# Side-chain replacements in an antibody against a DUF2442 protein

The target is a bacterial protein containing a DUF2442 domain. Its site consists mainly of loops and helices, where aromatic and aliphatic side chains lie among numerous acidic ones. The binder is an antibody Fv, numbered sequentially along each chain. All structures and effects on binding are computed predictions, presumably reasonable but not measured.

Target: MILHVTDAKHLQDYQIWLKFNDDAEGVVDLSKELWGGMFEPLKDLSLFSQVKLDTELDTIVWPNGADLAPEFLHELLQQSQGTQHV

Starting antibody: VH: QVQLVQSGAEVKKPGASVKVSCKASGYTKHRKVINWVRQATGQGLEWMGWIDLLSGYKGYAQKFQGRVTMTRNTSISTAYMELSSLRSEDTAVYYCAREGYLTGSSTFAYWGQGTTVTVSS VL: QSVLTQPPSVSAAPGQKVTISCSGSSSIGEDWRVSWYQQLPGTAPKLLIYDTKRASSGIPDRFSGSKSGTSATLGITGLQTGDEADYYCGTWDSSLNSEHVFGGGTKLTVL

Each trial modifies the incumbent, the best design so far.

## Trial 1

Heavy H30V + W50L + Y57L alters CDR-H1 and CDR-H2. Heavy H30 grazes target L57, T59 and D67, heavy W50 lies against target G37 and M38, and heavy Y57 rests on target N64.

In the prediction, this variant looks like a far worse binder than the incumbent. No reliable pose emerges. Losing the aromatic surfaces may be responsible, but the replacements cannot be judged separately.

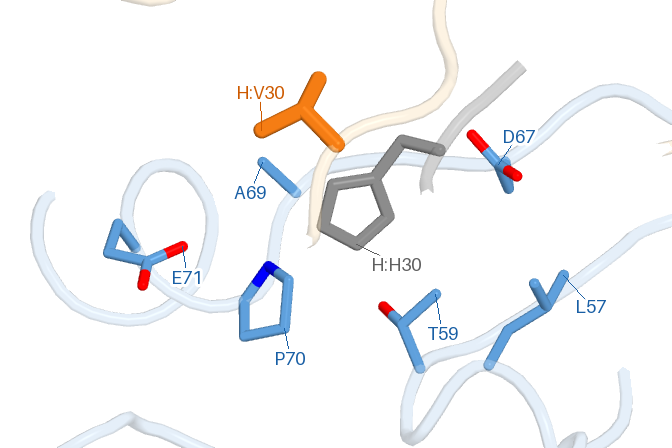
Heavy H30V with target L57, T59, D67, A69, P70 and E71, showing the old side chain in gray, the new in orange and target residues in blue. These views use one predicted model apiece and draw its polar contacts as dashes; some don't hold up in repeat predictions, and the text doesn't count them.

## Trial 2

Heavy H30V + light W92L pairs the same histidine replacement with one in CDR-L3, where the tryptophan covers target W35 and G36.

For this pair, predicted binding is far lower, and the antibody cannot be placed with confidence. Leucine may be a poor substitute for the broad indole ring, although heavy H30V could contribute both here and in trial 1.

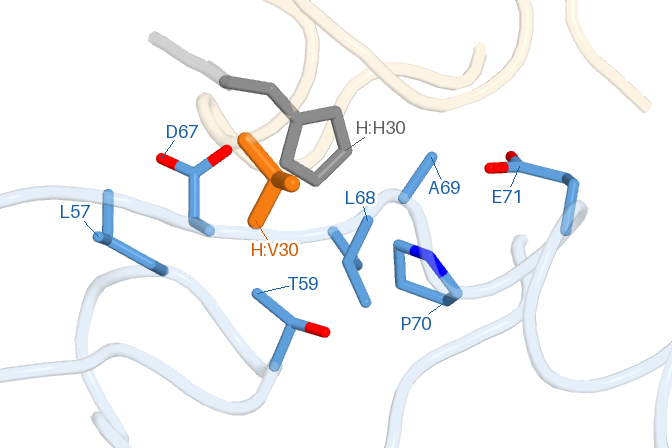
Heavy H30V with target L57, T59, D67, L68, A69, P70 and E71.

## Trial 3

Heavy A109D puts an acid in CDR-H3, replacing an alanine that has no stable contact with the target.

The variant's affinity is estimated to be far higher than the incumbent's, and it is carried forward. The aspartate makes no stable contact either. Elsewhere, heavy Y101 gains a hydrogen bond to target D67, and light D31 packs against target K32 and forms a salt bridge with it. Light R33 releases that lysine, and light S98 loses its packing on target E40. The benefit is presumably indirect, perhaps arising from a change in how CDR-H3 sits.

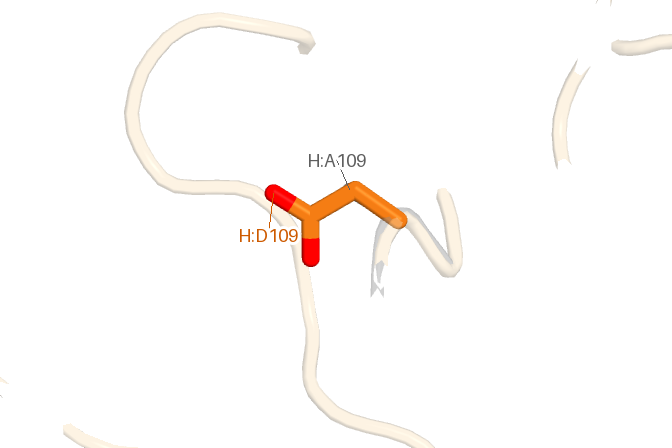
Heavy A109D, with the old binder laid onto the new pose and no target residue near enough to draw.

## Trial 4

Heavy Y101S removes a CDR-H3 ring that lies along target D67, L68 and A69. The tyrosine also hydrogen-bonds to that aspartate and to the backbone of the other two.

In terms of predicted binding, this replacement is a step backward. Serine only brushes target A69 and F72, while heavy H30 trades its hydrogen bond to target D67 for packing on T59 and P70. Serine retains a hydroxyl but probably lacks the reach and surface this stretch requires.

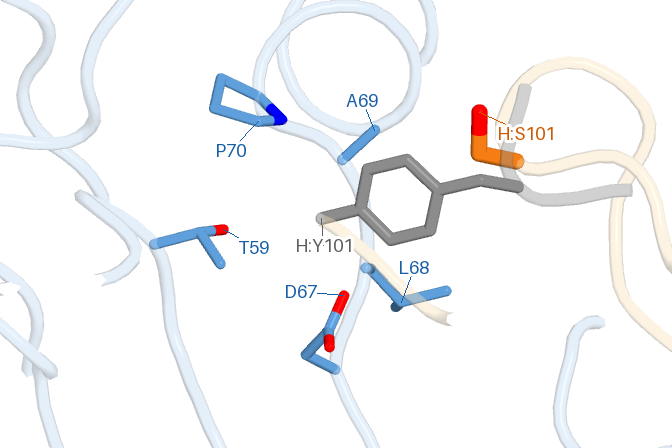
Heavy Y101S with target T59, D67, L68, A69 and P70.

## Trial 5

Heavy S55T + light W92Y makes two conservative changes. The CDR-H2 serine skims target M38 and N64, while the tryptophan contacts target W35, G36, G37 and E40, hydrogen-bonding to the last.

As modelled, the variant looks like a much poorer binder than the incumbent. Threonine remains marginal, and tyrosine loses target G37 and the hydrogen bond. Packing also disappears between heavy Y57 and target N64, and between light R33 and target W35. The smaller ring is a plausible cause, though its effect is not isolated.

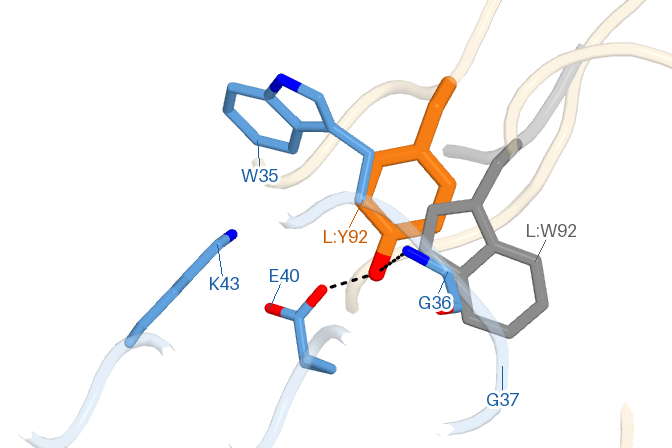
Light W92Y with target W35, G36, G37, E40 and K43.

## Trial 6

Heavy K29Y replaces a CDR-H1 lysine that leans on target L57.

For this replacement, computed binding is far lower. Tyrosine finds no lasting contact, and heavy H30 and Y101 both lose their hydrogen bonds to target D67. A flexible, positive side chain probably suits this acidic neighbourhood better than a rigid ring.

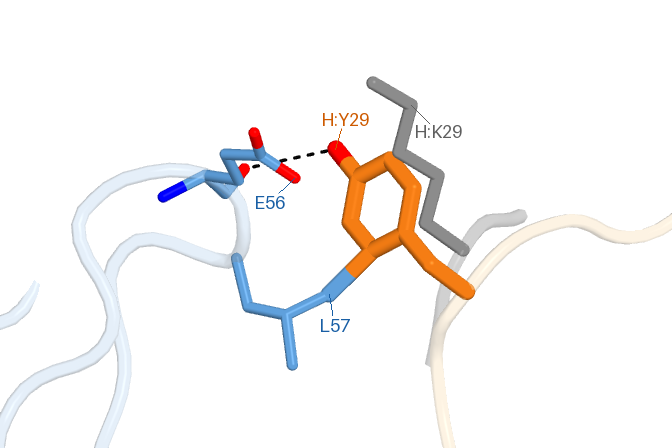
Heavy K29Y with target E56 and L57.

## Trial 7

Heavy L54K + light L96P replaces leucines in CDR-H2 and CDR-L3, neither in steady contact with the target.

The variant's affinity is estimated to exceed the incumbent's, so both replacements are retained. Lysine lightly touches target L57, proline has no persistent contact, and heavy H30 loses its hydrogen bond to target D67. These contacts do not explain the gain. Attraction to the acidic target and a stiffer CDR-L3 are both possibilities.

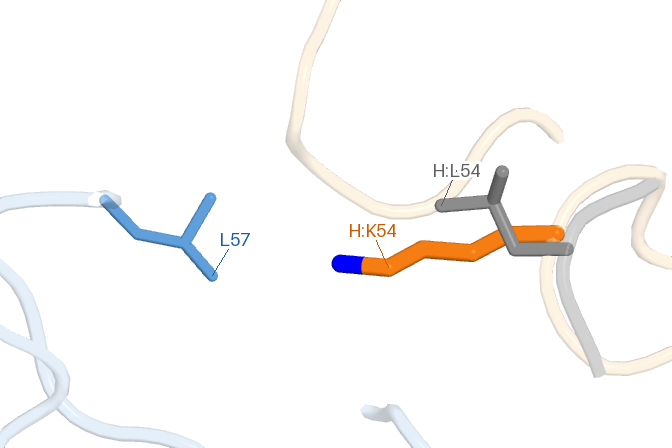
Heavy L54K with target L57.

## Trial 8

Heavy S55T + S105V introduces two branched side chains. Heavy S55 sits at the fringe of target M38 and N64, while heavy S105, in CDR-H3, hydrogen-bonds to the backbone of target W35 and meets F39.

In terms of modelled binding, the pair is a large step backward. Threonine stays peripheral. Valine contacts target W35 and F39 without the hydrogen bond, and packing is lost between heavy R31 and target M38 and between light R33 and target W35. The missing hydroxyl is a likely cause, but heavy S55T, also present in trial 5, cannot be cleared.

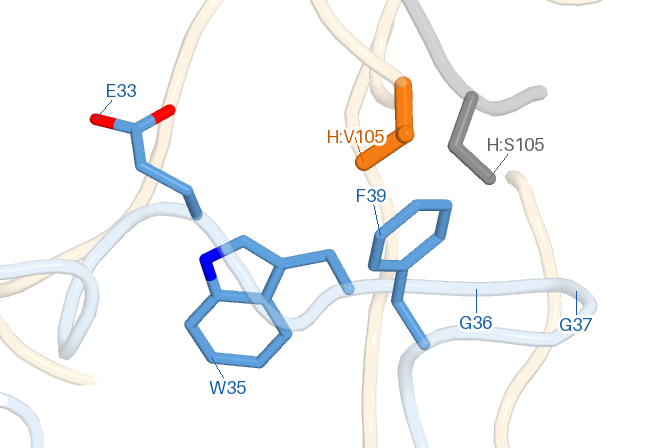
Heavy S105V with target E33, W35, G36, G37 and F39.

## Trial 9

Heavy D52W + light W92Y changes partners of the same target loop. The CDR-H2 aspartate abuts target M38, while the light-chain tryptophan covers target W35, G36 and G37 and hydrogen-bonds to E40.

The variant looks, by prediction, like a far weaker binder than the incumbent. Its pose is too uncertain to assign contacts. Crowding near target M38 may compound the loss of the light-chain indole.

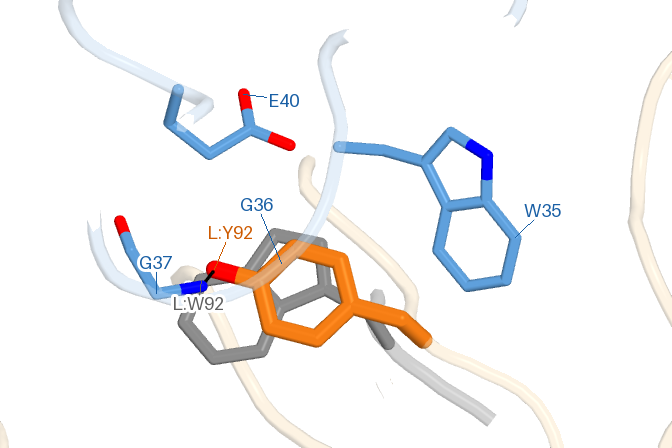
Light W92Y with target W35, G36, G37 and E40.

## Trial 10

Heavy R31L + light R33K + light S94D spans CDR-H1, CDR-L1 and CDR-L3. Heavy R31 lies against target M38 and F39 and holds D67 through a salt bridge and backbone hydrogen bonding. Light R33 forms a salt bridge with target E33 and rests on W35, while light S94 hydrogen-bonds to target E40.

For this combination, expected binding is much lower, with no dependable pose. Leucine cannot form the salt bridge, lysine lacks arginine's flat end group, and aspartate may repel target E40. Any of these could matter.

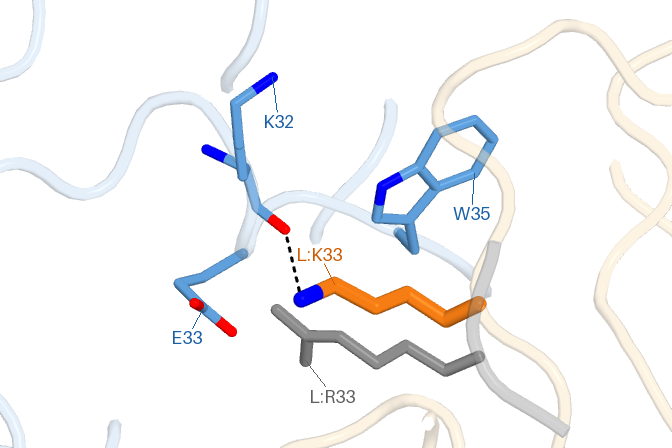
Light R33K with target K32, E33 and W35.

## Trial 11

Heavy L102G + light S94L + light S98T removes a CDR-H3 side chain that contacts target E71 and changes two CDR-L3 serines that hydrogen-bond to target E40.

Affinity is estimated to fall far below the incumbent's. Glycine scarcely reaches target A69 and F72, the new leucine settles on target W35, and threonine touches target E40 without a hydrogen bond. The new packing apparently fails to offset the lost contacts, though individual contributions are unresolved.

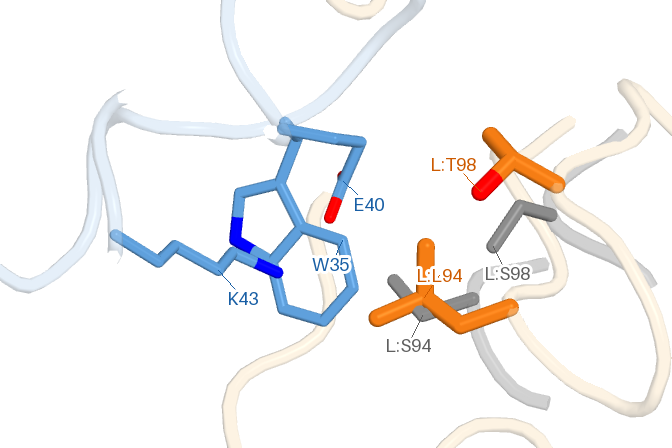
Light S94L + S98T with target W35, E40 and K43.

## Trial 12

Heavy R31N + Y57F + Y101F shortens an arginine and removes two hydroxyls. Heavy R31 engages target M38, F39 and D67, heavy Y57 meets target N64, and heavy Y101 packs and hydrogen-bonds along target D67 to A69.

In terms of computed binding, this is a major setback. Asparagine makes no stable contact, heavy F101 keeps only its packing on target A69, and heavy V33 leaves target M38. Since heavy F57 still meets target N64, the other two replacements seem the likelier causes.

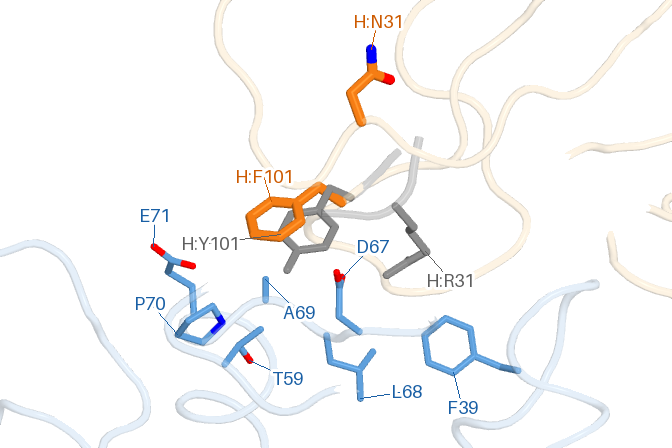
Heavy R31N + Y101F with target F39, T59, D67, L68, A69, P70 and E71.

## Trial 13

Heavy T103I + light T52N + light D93V changes residues in CDR-H3, CDR-L2 and CDR-L3, none of which consistently touches the target.

In the prediction, the variant looks like a better binder, and it becomes the incumbent. Isoleucine grazes target F72, while the other two still lack stable contacts. Light S94 gains a hydrogen bond to target K43, and light S98 packs against target E40. Light W92, however, loses target G37 and its bond to E40, and heavy Y101 loses its bond to the target L68 backbone. Loop adjustment or added hydrophobic surface may help, but no single replacement can be credited.

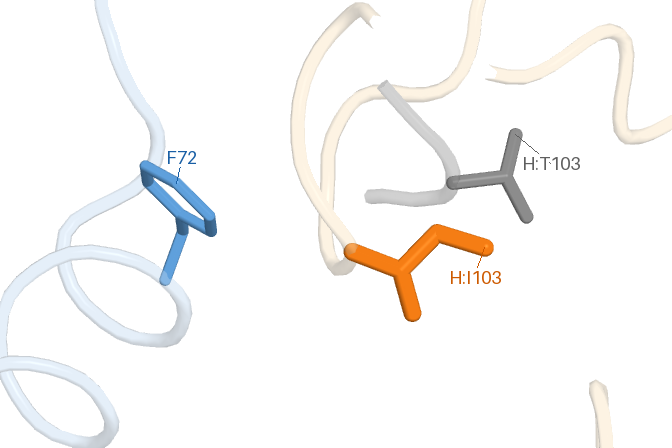
Heavy T103I with target F72.

## Trial 14

Heavy E99Y replaces a CDR-H3 glutamate in faint contact with target W35, G36 and F39.

For this replacement, modelled binding is far lower. Tyrosine only skims target G36 and G37. Heavy K29 gains a salt bridge to target D58, and heavy R31 bonds to the target G65 backbone. However, hydrogen bonds from the heavy R31 backbone and heavy Y101 to target D67 disappear, as does that from heavy S105 to target W35. The ring probably unsettles its neighbours.

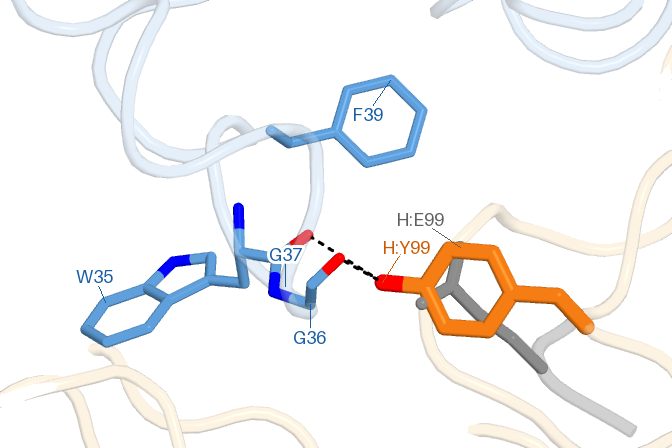
Heavy E99Y with target W35, G36, G37 and F39.

## Trial 15

Heavy Y57E + Y101R + S106T exchanges two rings for charges and enlarges a CDR-H3 serine. Heavy Y57 contacts target N64, heavy Y101 lies along target D67 to A69 and hydrogen-bonds to D67, and heavy S106 touches target W35.

The variant's affinity is estimated to be far lower than the incumbent's, and no trustworthy pose results. Lost aromatic packing is a reasonable but unproven explanation.

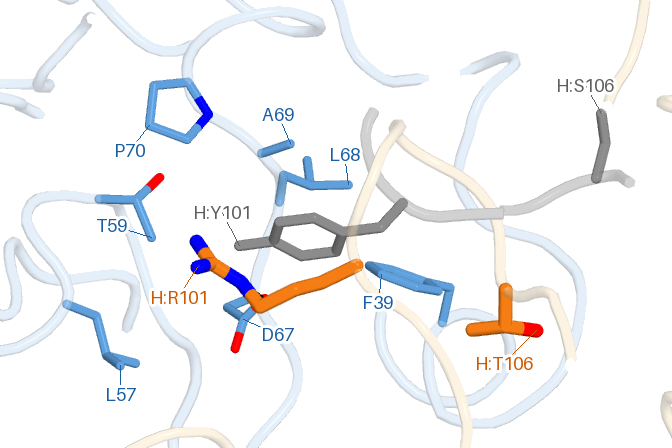
Heavy Y101R + S106T with target F39, L57, T59, D67, L68, A69 and P70.

## The final design and the target's preferences

The best design is that of trial 13, carrying heavy L54K + T103I + A109D and light T52N + D93V + L96P. It is predicted to bind far better than the start, with a confidently modelled interface.

Final antibody: VH: QVQLVQSGAEVKKPGASVKVSCKASGYTKHRKVINWVRQATGQGLEWMGWIDLKSGYKGYAQKFQGRVTMTRNTSISTAYMELSSLRSEDTAVYYCAREGYLIGSSTFDYWGQGTTVTVSS VL: QSVLTQPPSVSAAPGQKVTISCSGSSSIGEDWRVSWYQQLPGTAPKLLIYDNKRASSGIPDRFSGSKSGTSATLGITGLQTGDEADYYCGTWVSSPNSEHVFGGGTKLTVL

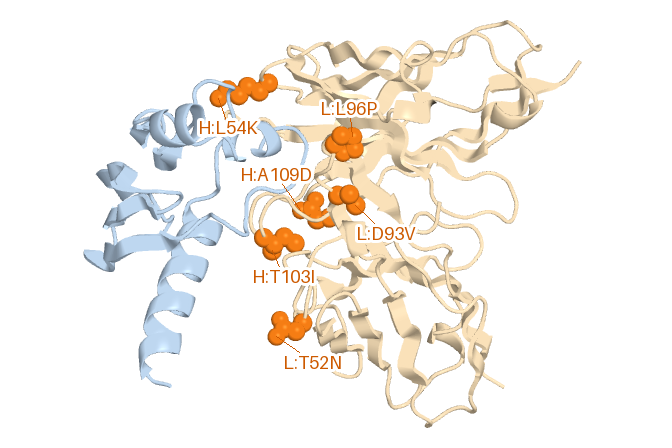
The final complex, with the target in pale blue, the binder in pale orange and side chains that differ from the start as orange spheres.

The predictions favor side chains that combine packing with hydrogen bonding. Target D67 to A69 is best served by tyrosine at heavy 101 and arginine at heavy 31, with lysine at heavy 29 beside target L57. Target W35 to F39 appears to suit tryptophans at heavy 50 and light 92 and a small hydroxyl at heavy 105. Among the charged residues, light D31, R33 and K53 pair with target K32, E33 and E75 respectively, while serines at light 94 and 98 meet target E40. Of these preferences, only those at heavy 29 and 101 rest on single replacements.

The favored changes all lie at positions that previously lacked stable target contact, most clearly aspartate at heavy 109. The predictions argue against shrinking the contacting aromatics, removing hydrogen-bond partners of target D67 or the W35 backbone, and introducing a bulky ring at heavy 29, heavy 99 or, less certainly, heavy 52.